# Substitutions in a minibinder against a Ronaldovirus helix-turn-helix protein

The starting design was an 81-residue minibinder that laid its second and third helices against a mostly helical site on a Ronaldovirus helix-turn-helix DNA binding domain protein. All structures and outcomes described here were computed, and remain plausible predictions untested by experiment.

Target sequence: MGTTEQEMRVCKSCETSKPINEFHKSGRYGDGTERRRWFCKQCSLKEKTPEAKARAEAERRRKISNSNRNRTKVAQENFIEDYTFLKEQGMSHEDIARSLDMKPDSLRTKCQRLGIPVALNPDQKLIKRQYELLVKKGKVFSFNNIAMVDPTPTNLTFWRLITNEGLKDNIIRELGTEKSFWDKGHGANFPVFVRADVSL

Starting binder sequence: MSEALRRLKERVKRWMEERVAEFRRRRSGRRSIRKVEKVYEYYLEFLDIVEDEEDADLIEQWMRKFERFLDRMEDDDDDDD

Computed backbone of the complex, before any changes:
Amino acid sequence: MGTTEQEMRVCKSCETSKPINEFHKSGRYGDGTERRRWFCKQCSLKEKTPEAKARAEAERRRKISNSNRNRTKVAQENFIEDYTFLKEQGMSHEDIARSLDMKPDSLRTKCQRLGIPVALNPDQKLIKRQYELLVKKGKVFSFNNIAMVDPTPTNLTFWRLITNEGLKDNIIRELGTEKSFWDKGHGANFPVFVRADVSL
Amino acid sequence: MSEALRRLKERVKRWMEERVAEFRRRRSGRRSIRKVEKVYEYYLEFLDIVEDEEDADLIEQWMRKFERFLDRMEDDDDDDD
Repeated sequence: MGTTEQEMRVCKSCETSKPINEFHKSGRYGDGTERRRWFCKQCSLKEKTPEAKARAEAERRRKISNSNRNRTKVAQENFIEDYTFLKEQGMSHEDIARSLDMKPDSLRTKCQRLGIPVALNPDQKLIKRQYELLVKKGKVFSFNNIAMVDPTPTNLTFWRLITNEGLKDNIIRELGTEKSFWDKGHGANFPVFVRADVSL
Repeated sequence: MSEALRRLKERVKRWMEERVAEFRRRRSGRRSIRKVEKVYEYYLEFLDIVEDEEDADLIEQWMRKFERFLDRMEDDDDDDD
């Protein structure tokens, strides 16, 4: 078996020594000698493949998503610490809202979203009890059926919190949507629910 | 369900019927009448599903909210006179 001498070059990408014919031709130098690329054929192909491009884009999206998630977590943690500190100072909900430059009902729903225990206001008590009765009786319902409270942004937010909890806990299931009776001028749609074990 | 709660629900149903009938007699706008009738249907639905005396306080709160709702609907219609 014969031995052949072969010119070797270290690929600048993978740092592997490879025969010179593993590097694409790229013209000639001024003295007539053949010029070859510095990346091997295998590395040049990897950089151009759809799979490599897709992998690079996925990693970029993941990094951005992780950074945004971390900022949100820090903001939530800071709020919880601030609220807890002020509550430990004996401040009322209204005093805390004033100190944080928030409306009391906005503070209440933020606390409820974050899992901080706060008392329900009168509208939230009505919303919760009406939800419980509709679920108990196996009725088909949406926020349209909660006609006894105003459809304010904070009441809708609380409704979404309790119905999302009901969905997560498999207490209710979503059937579709229906047009809001209360906000016809805005074209809003409300999710429609029923107790999870009810056959229609 | 207790007899007392059943009687309360019957009184409230009659009270609401009388308020809705009075609203109709004032020749309210067609849109206002339909809205009042739909809200009345929702209140009847909740009255029907209340079975425990612990929920009787809800009925009183509903009556106050229904009355305020009717007052708002009448104010919206007063411009025609």

Along binder helix 2, K35, K38 and V39 met the target's F181–W182 loop, while Y42, Y43, F46 and I49 covered a surface extending from target M148 and N145 to L133 and K137. The binder's acidic E51, D52, E54 and D55 paired with target K137, K136 and R129. Further along helix 3, L58, Q61, W62 and K65 lay over target R129, L126 and M148. Each variant was compared with the template, the best design up to that point.

## 1. Y43V

Predicted affinity fell with Y43V in helix 2. Valine still touched target M148, as tyrosine had, but binder F46 lost M148 and picked up target L133. The smaller side chain may have altered how the helix sat around the methionine.

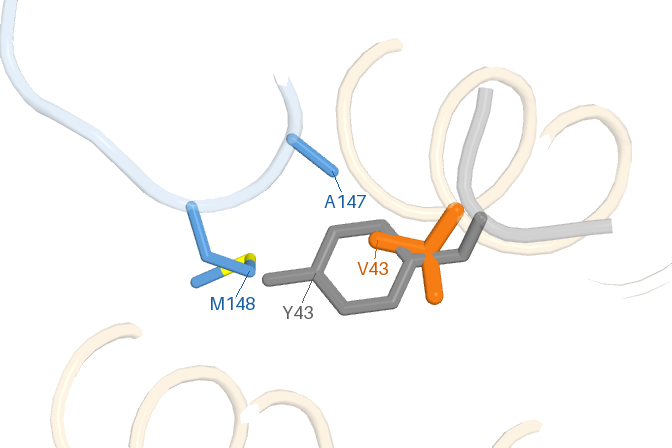
Y43V near target A147 and M148, with the old side chain in gray, the new one in orange and target residues in blue. These views use one predicted model apiece and draw its polar contacts as dashes; the description keeps to bonds found in a majority of the models.

## 2. Y42P+F69T

The calculation strongly disfavored Y42P+F69T, which yielded no reliable binding arrangement. Binder Y42 had rested against target N144, N145 and A147, whereas F69 in helix 3 had no persistent partner. Proline probably cost both that packing and the regularity of helix 2, although F69T may have contributed.

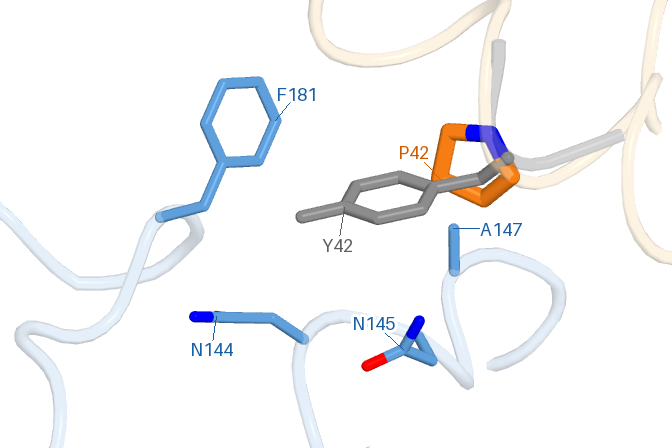
Y42P laid onto the earlier design's pose, beside target N144, N145, A147 and F181.

## 3. F46L+K65Y

F46L+K65Y was predicted to be highly deleterious, and the binder could not be placed with confidence. In helix 2, F46 had contacted target Q130, L134, N145 and M148; in helix 3, K65 had touched target L126 and M148 and formed a salt bridge with D123. Tyrosine cannot supply that charge pairing, but neither substitution was isolated.

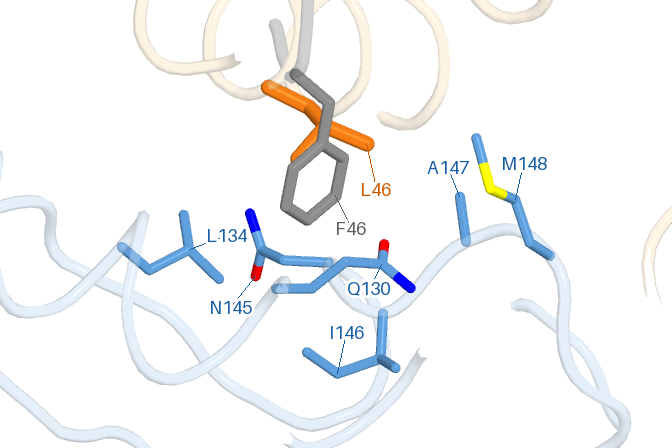
F46L among target Q130, L134, N145, I146, A147 and M148.

## 4. F46I+L58F

Predicted affinity rose with F46I+L58F, which became the template. In helix 2, I46 retained target Q130 and M148 and exchanged L134 and N145 for L133. In helix 3, F58 kept leucine's contact with target R129 and also reached K125 and L126. The broader ring plausibly covered more of their aliphatic surface, though the gain could be assigned only to the pair.

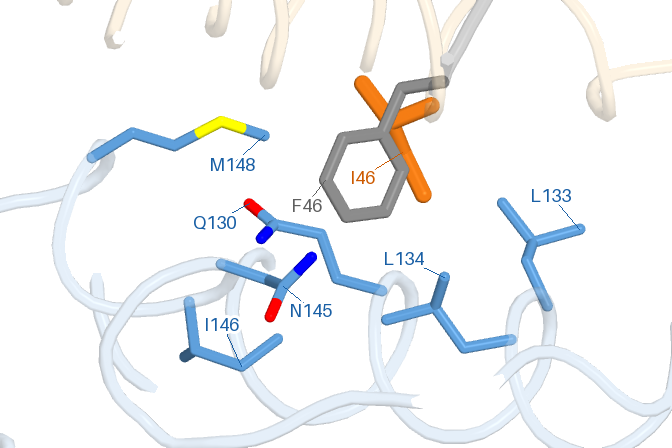
F46I among target Q130, L133, L134, N145, I146 and M148.

## 5. V50A

V50A, in the loop between helices 2 and 3, was predicted to be beneficial and was carried into the template. Valine and alanine both merely grazed target L133, so direct contact did not explain the gain. Elsewhere, binder I49 reached target K139, binder W62 reached target L133, and binder V39 moved from target W182 to F181. A smaller loop residue may have let the helices settle differently, despite the loss of binder E45's hydrogen bond to target N145.

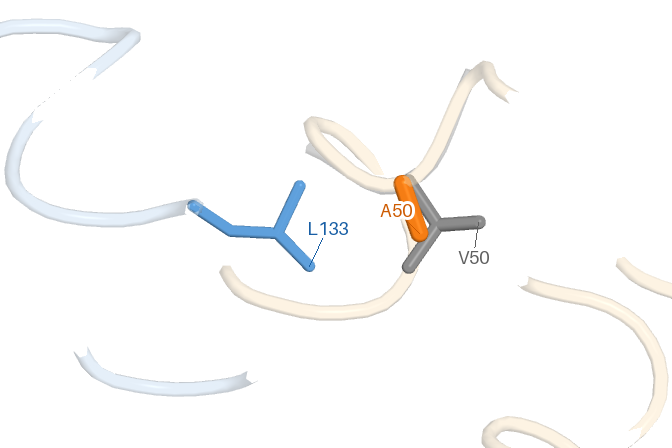
V50A beside target L133.

## 6. Y42P

Y42P alone caused a steep fall in predicted affinity, leaving no dependable pose. The template's tyrosine had lain against target N144, N145, M148 and F181. Proline lacks both the aromatic ring and the backbone amide hydrogen used within a helix, and either deficit could have been responsible.

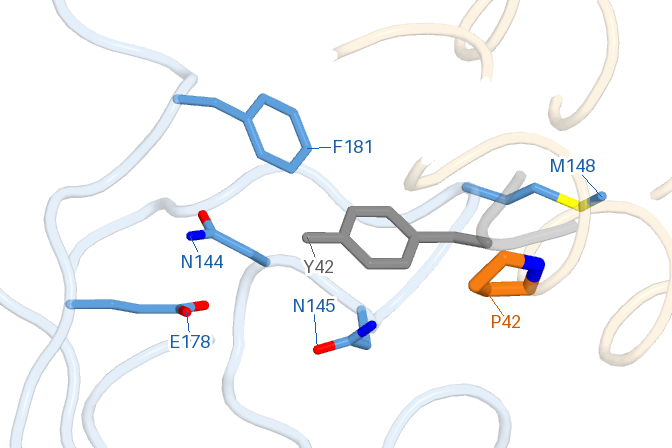
Y42P with target N144, N145, M148, E178 and F181.

## 7. Y43W

Y43W was strongly disfavored by the calculation. Tyrosine had both contacted target M148 and hydrogen-bonded to its backbone; tryptophan met target A147 instead, and binder Y42 and I46 also lost M148. Together with Y43V, this suggested that the site suited tyrosine's particular shape, and perhaps its hydroxyl, more than hydrophobic bulk in general.

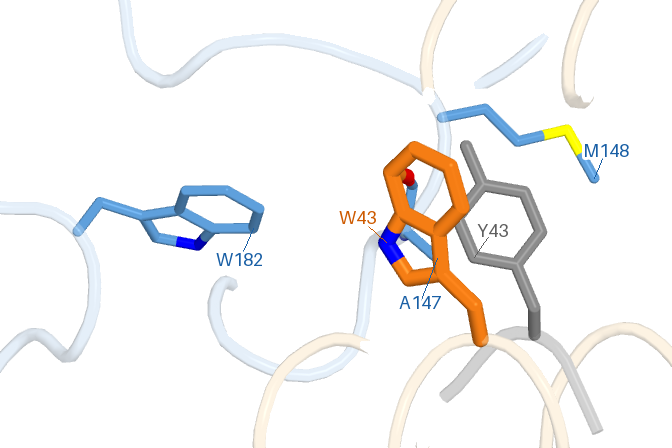
Y43W near target A147, M148 and W182.

## 8. A21E+F66S

With A21E+F66S, predicted affinity fell sharply and the binding mode became uncertain. Neither A21 in binder helix 1 nor F66 in helix 3 had consistently touched the target, so lost contacts offered no explanation. Polar replacements for these nonpolar residues may have weakened the binder's own fold.

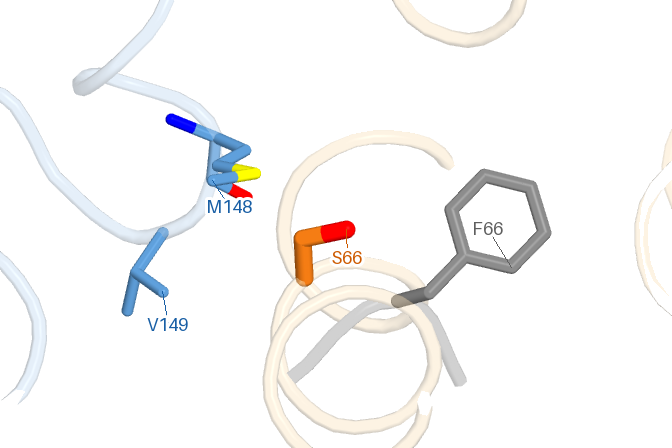
F66S with target M148 and V149.

## 9. K13R+K38N

K13R+K38N was predicted to be severely deleterious. Position 13 in helix 1 remained without a stable partner, and N38 in helix 2 still touched target F181, as lysine had. Further away, binder Y42, I46 and I49 lost target M148, Q130 and K139, respectively, suggesting an indirect disturbance attributable to either substitution or both.

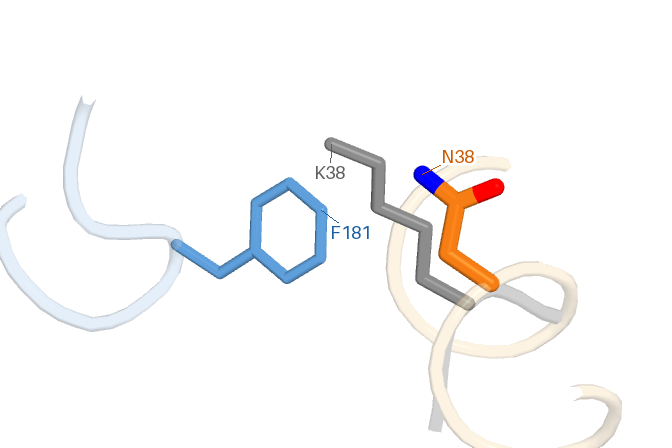
K38N beside target F181.

## 10. V39I+Y42P

The calculation heavily disfavored V39I+Y42P and gave no trustworthy placement. Both original helix 2 residues had touched target F181, with Y42 also covering target N144, N145 and M148. Because Y42P alone had behaved similarly, little could be learned about isoleucine at position 39.

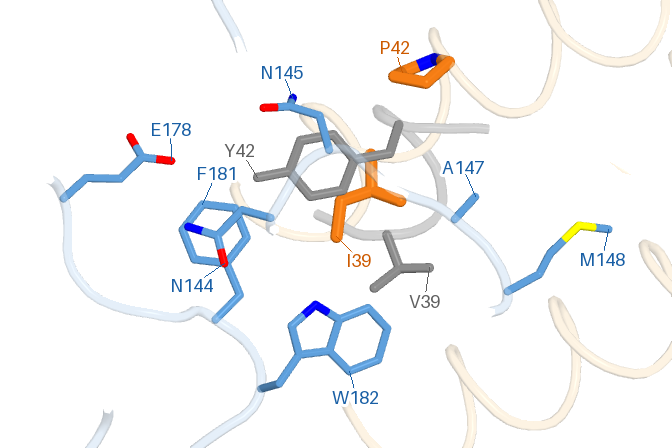
Y42P and V39I with target N144, N145, A147, M148, E178, F181 and W182.

## 11. Y43S+D52K

Y43S+D52K brought a large fall in predicted affinity, and the binder moved on the target. In helix 2, S43 kept neither the packing nor the hydrogen bond with target M148. In the loop, D52 had formed salt bridges with target R129 and K136, whereas K52 only brushed R129. Lost aromatic packing and repulsion between positive charges were both plausible causes.

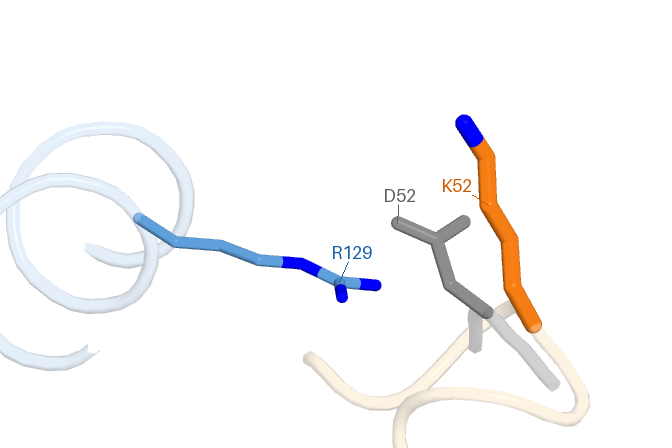
D52K near target R129, with the old binder laid onto the new pose.

## 12. R68E

R68E in helix 3 was predicted to be essentially neutral and was not retained. Neither side chain engaged the target consistently, which probably explained the tolerance of a charge reversal. Binder K35 lost target F181 at no evident cost.

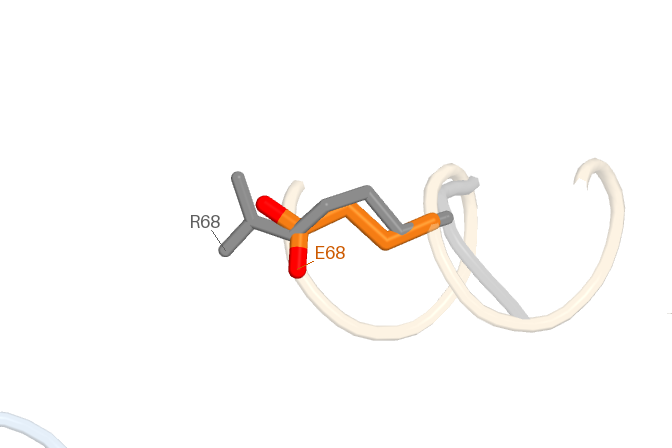
R68E, with no target residue close enough to be drawn.

## 13. K38N

On its own, K38N lowered predicted affinity, though less than it had alongside K13R. Contact with target F181 survived, but binder I49 and W62 lost target K139 and M148, respectively, and binder D52 lost its salt bridge to target K136. Lysine's long, flexible chain may have suited the aromatic ring better than a short polar amide.

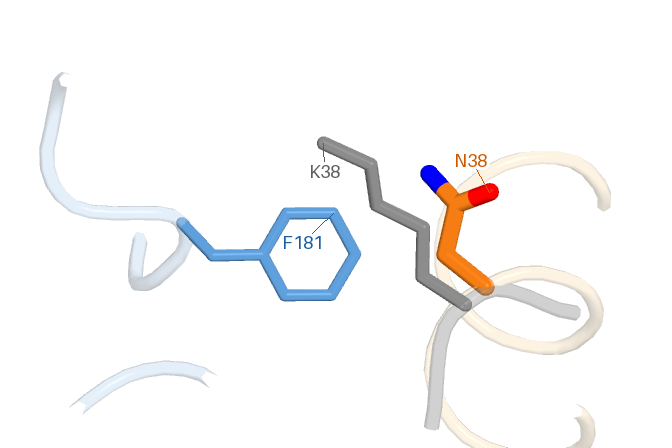
K38N next to target F181.

## 14. E45P

E45P was predicted to be highly deleterious. Proline preserved glutamate's contact with target K139, yet the binder shifted, with Y42 losing target M148 and Y43 losing its hydrogen bond to that residue's backbone. Distortion of helix 2 was a likely cause.

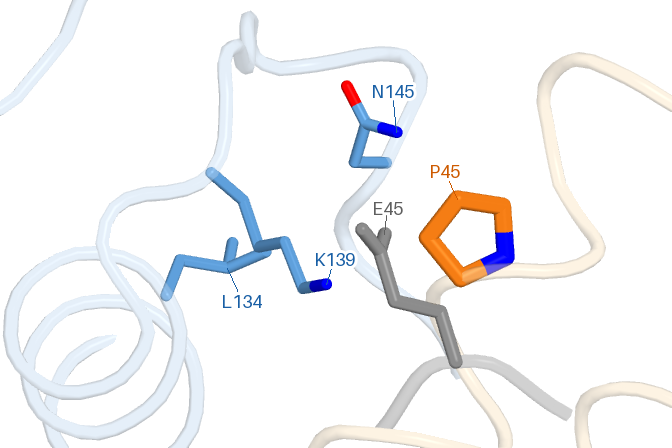
E45P with target L134, K139 and N145.

## 15. K38Y

The calculation disfavored K38Y in helix 2. Tyrosine kept target F181, added N144 and hydrogen-bonded to N145, but binder Y42 lost target N144 and F181. The new ring appeared to compete for surface that its neighbor had already covered.

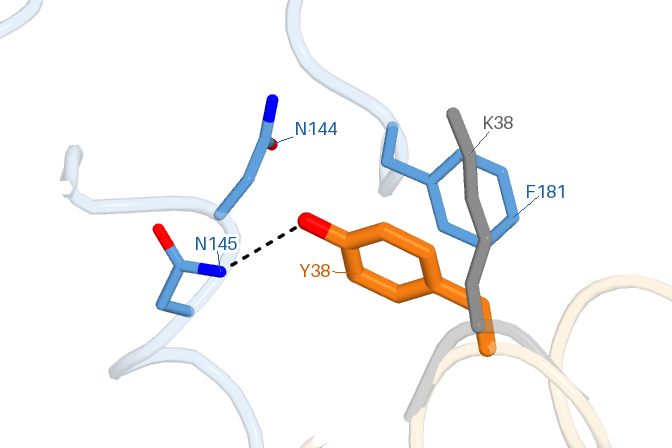
K38Y with target N144, N145 and F181.

## 16. A50W

Predicted affinity fell steeply with the loop substitution A50W. Alanine had skimmed target L133, while tryptophan found no lasting partner. Binder Y43 lost its hydrogen bond to target M148, and binder I49 and D52 lost target K139 and K136, respectively. As alanine had also surpassed valine, bulk here probably interfered with the seating of neighboring residues.

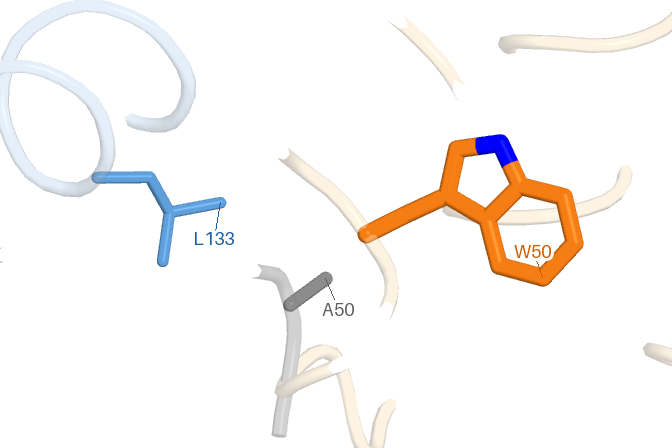
A50W beside target L133.

## The final design and the target's preferences

The best design was F46I+L58F+V50A, which had higher predicted affinity than the start and a confidently modelled interface.

Final binder sequence: MSEALRRLKERVKRWMEERVAEFRRRRSGRRSIRKVEKVYEYYLEILDIAEDEEDADFIEQWMRKFERFLDRMEDDDDDDD

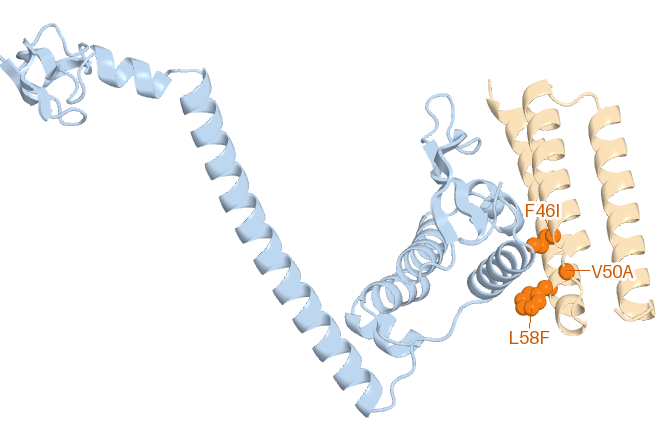
The final complex, with the target in pale blue, the binder in pale orange and the side chains of F46I, V50A and L58F as orange spheres.

The predictions favored an unbroken binder helix 2 carrying tyrosines at 42 and 43, the first spanning target N144, N145, M148 and F181, the second hydrogen-bonding to the M148 backbone. Lysine was preferred at binder position 38, beside target F181, and a small residue at 50. Branched aliphatic I46 and aromatic F58 were favored as a pair, together covering target K125, L126, R129, Q130, L133 and M148.

Hydrophobic binder residues I49 and W62 added packing around target L133. Acidic binder residues 51, 52, 54 and 55 complemented target R129, K136 and K137, and binder K65 paired with target D123, although none of these positions was varied alone.

The predictions argued against proline in helix 2, bulk at 50, and the replacements tried for Y43 and K38. With less certainty, because they appeared only in paired substitutions, they also discouraged a positive charge at 52, loss of lysine at 65 and polar residues at 21 and 66.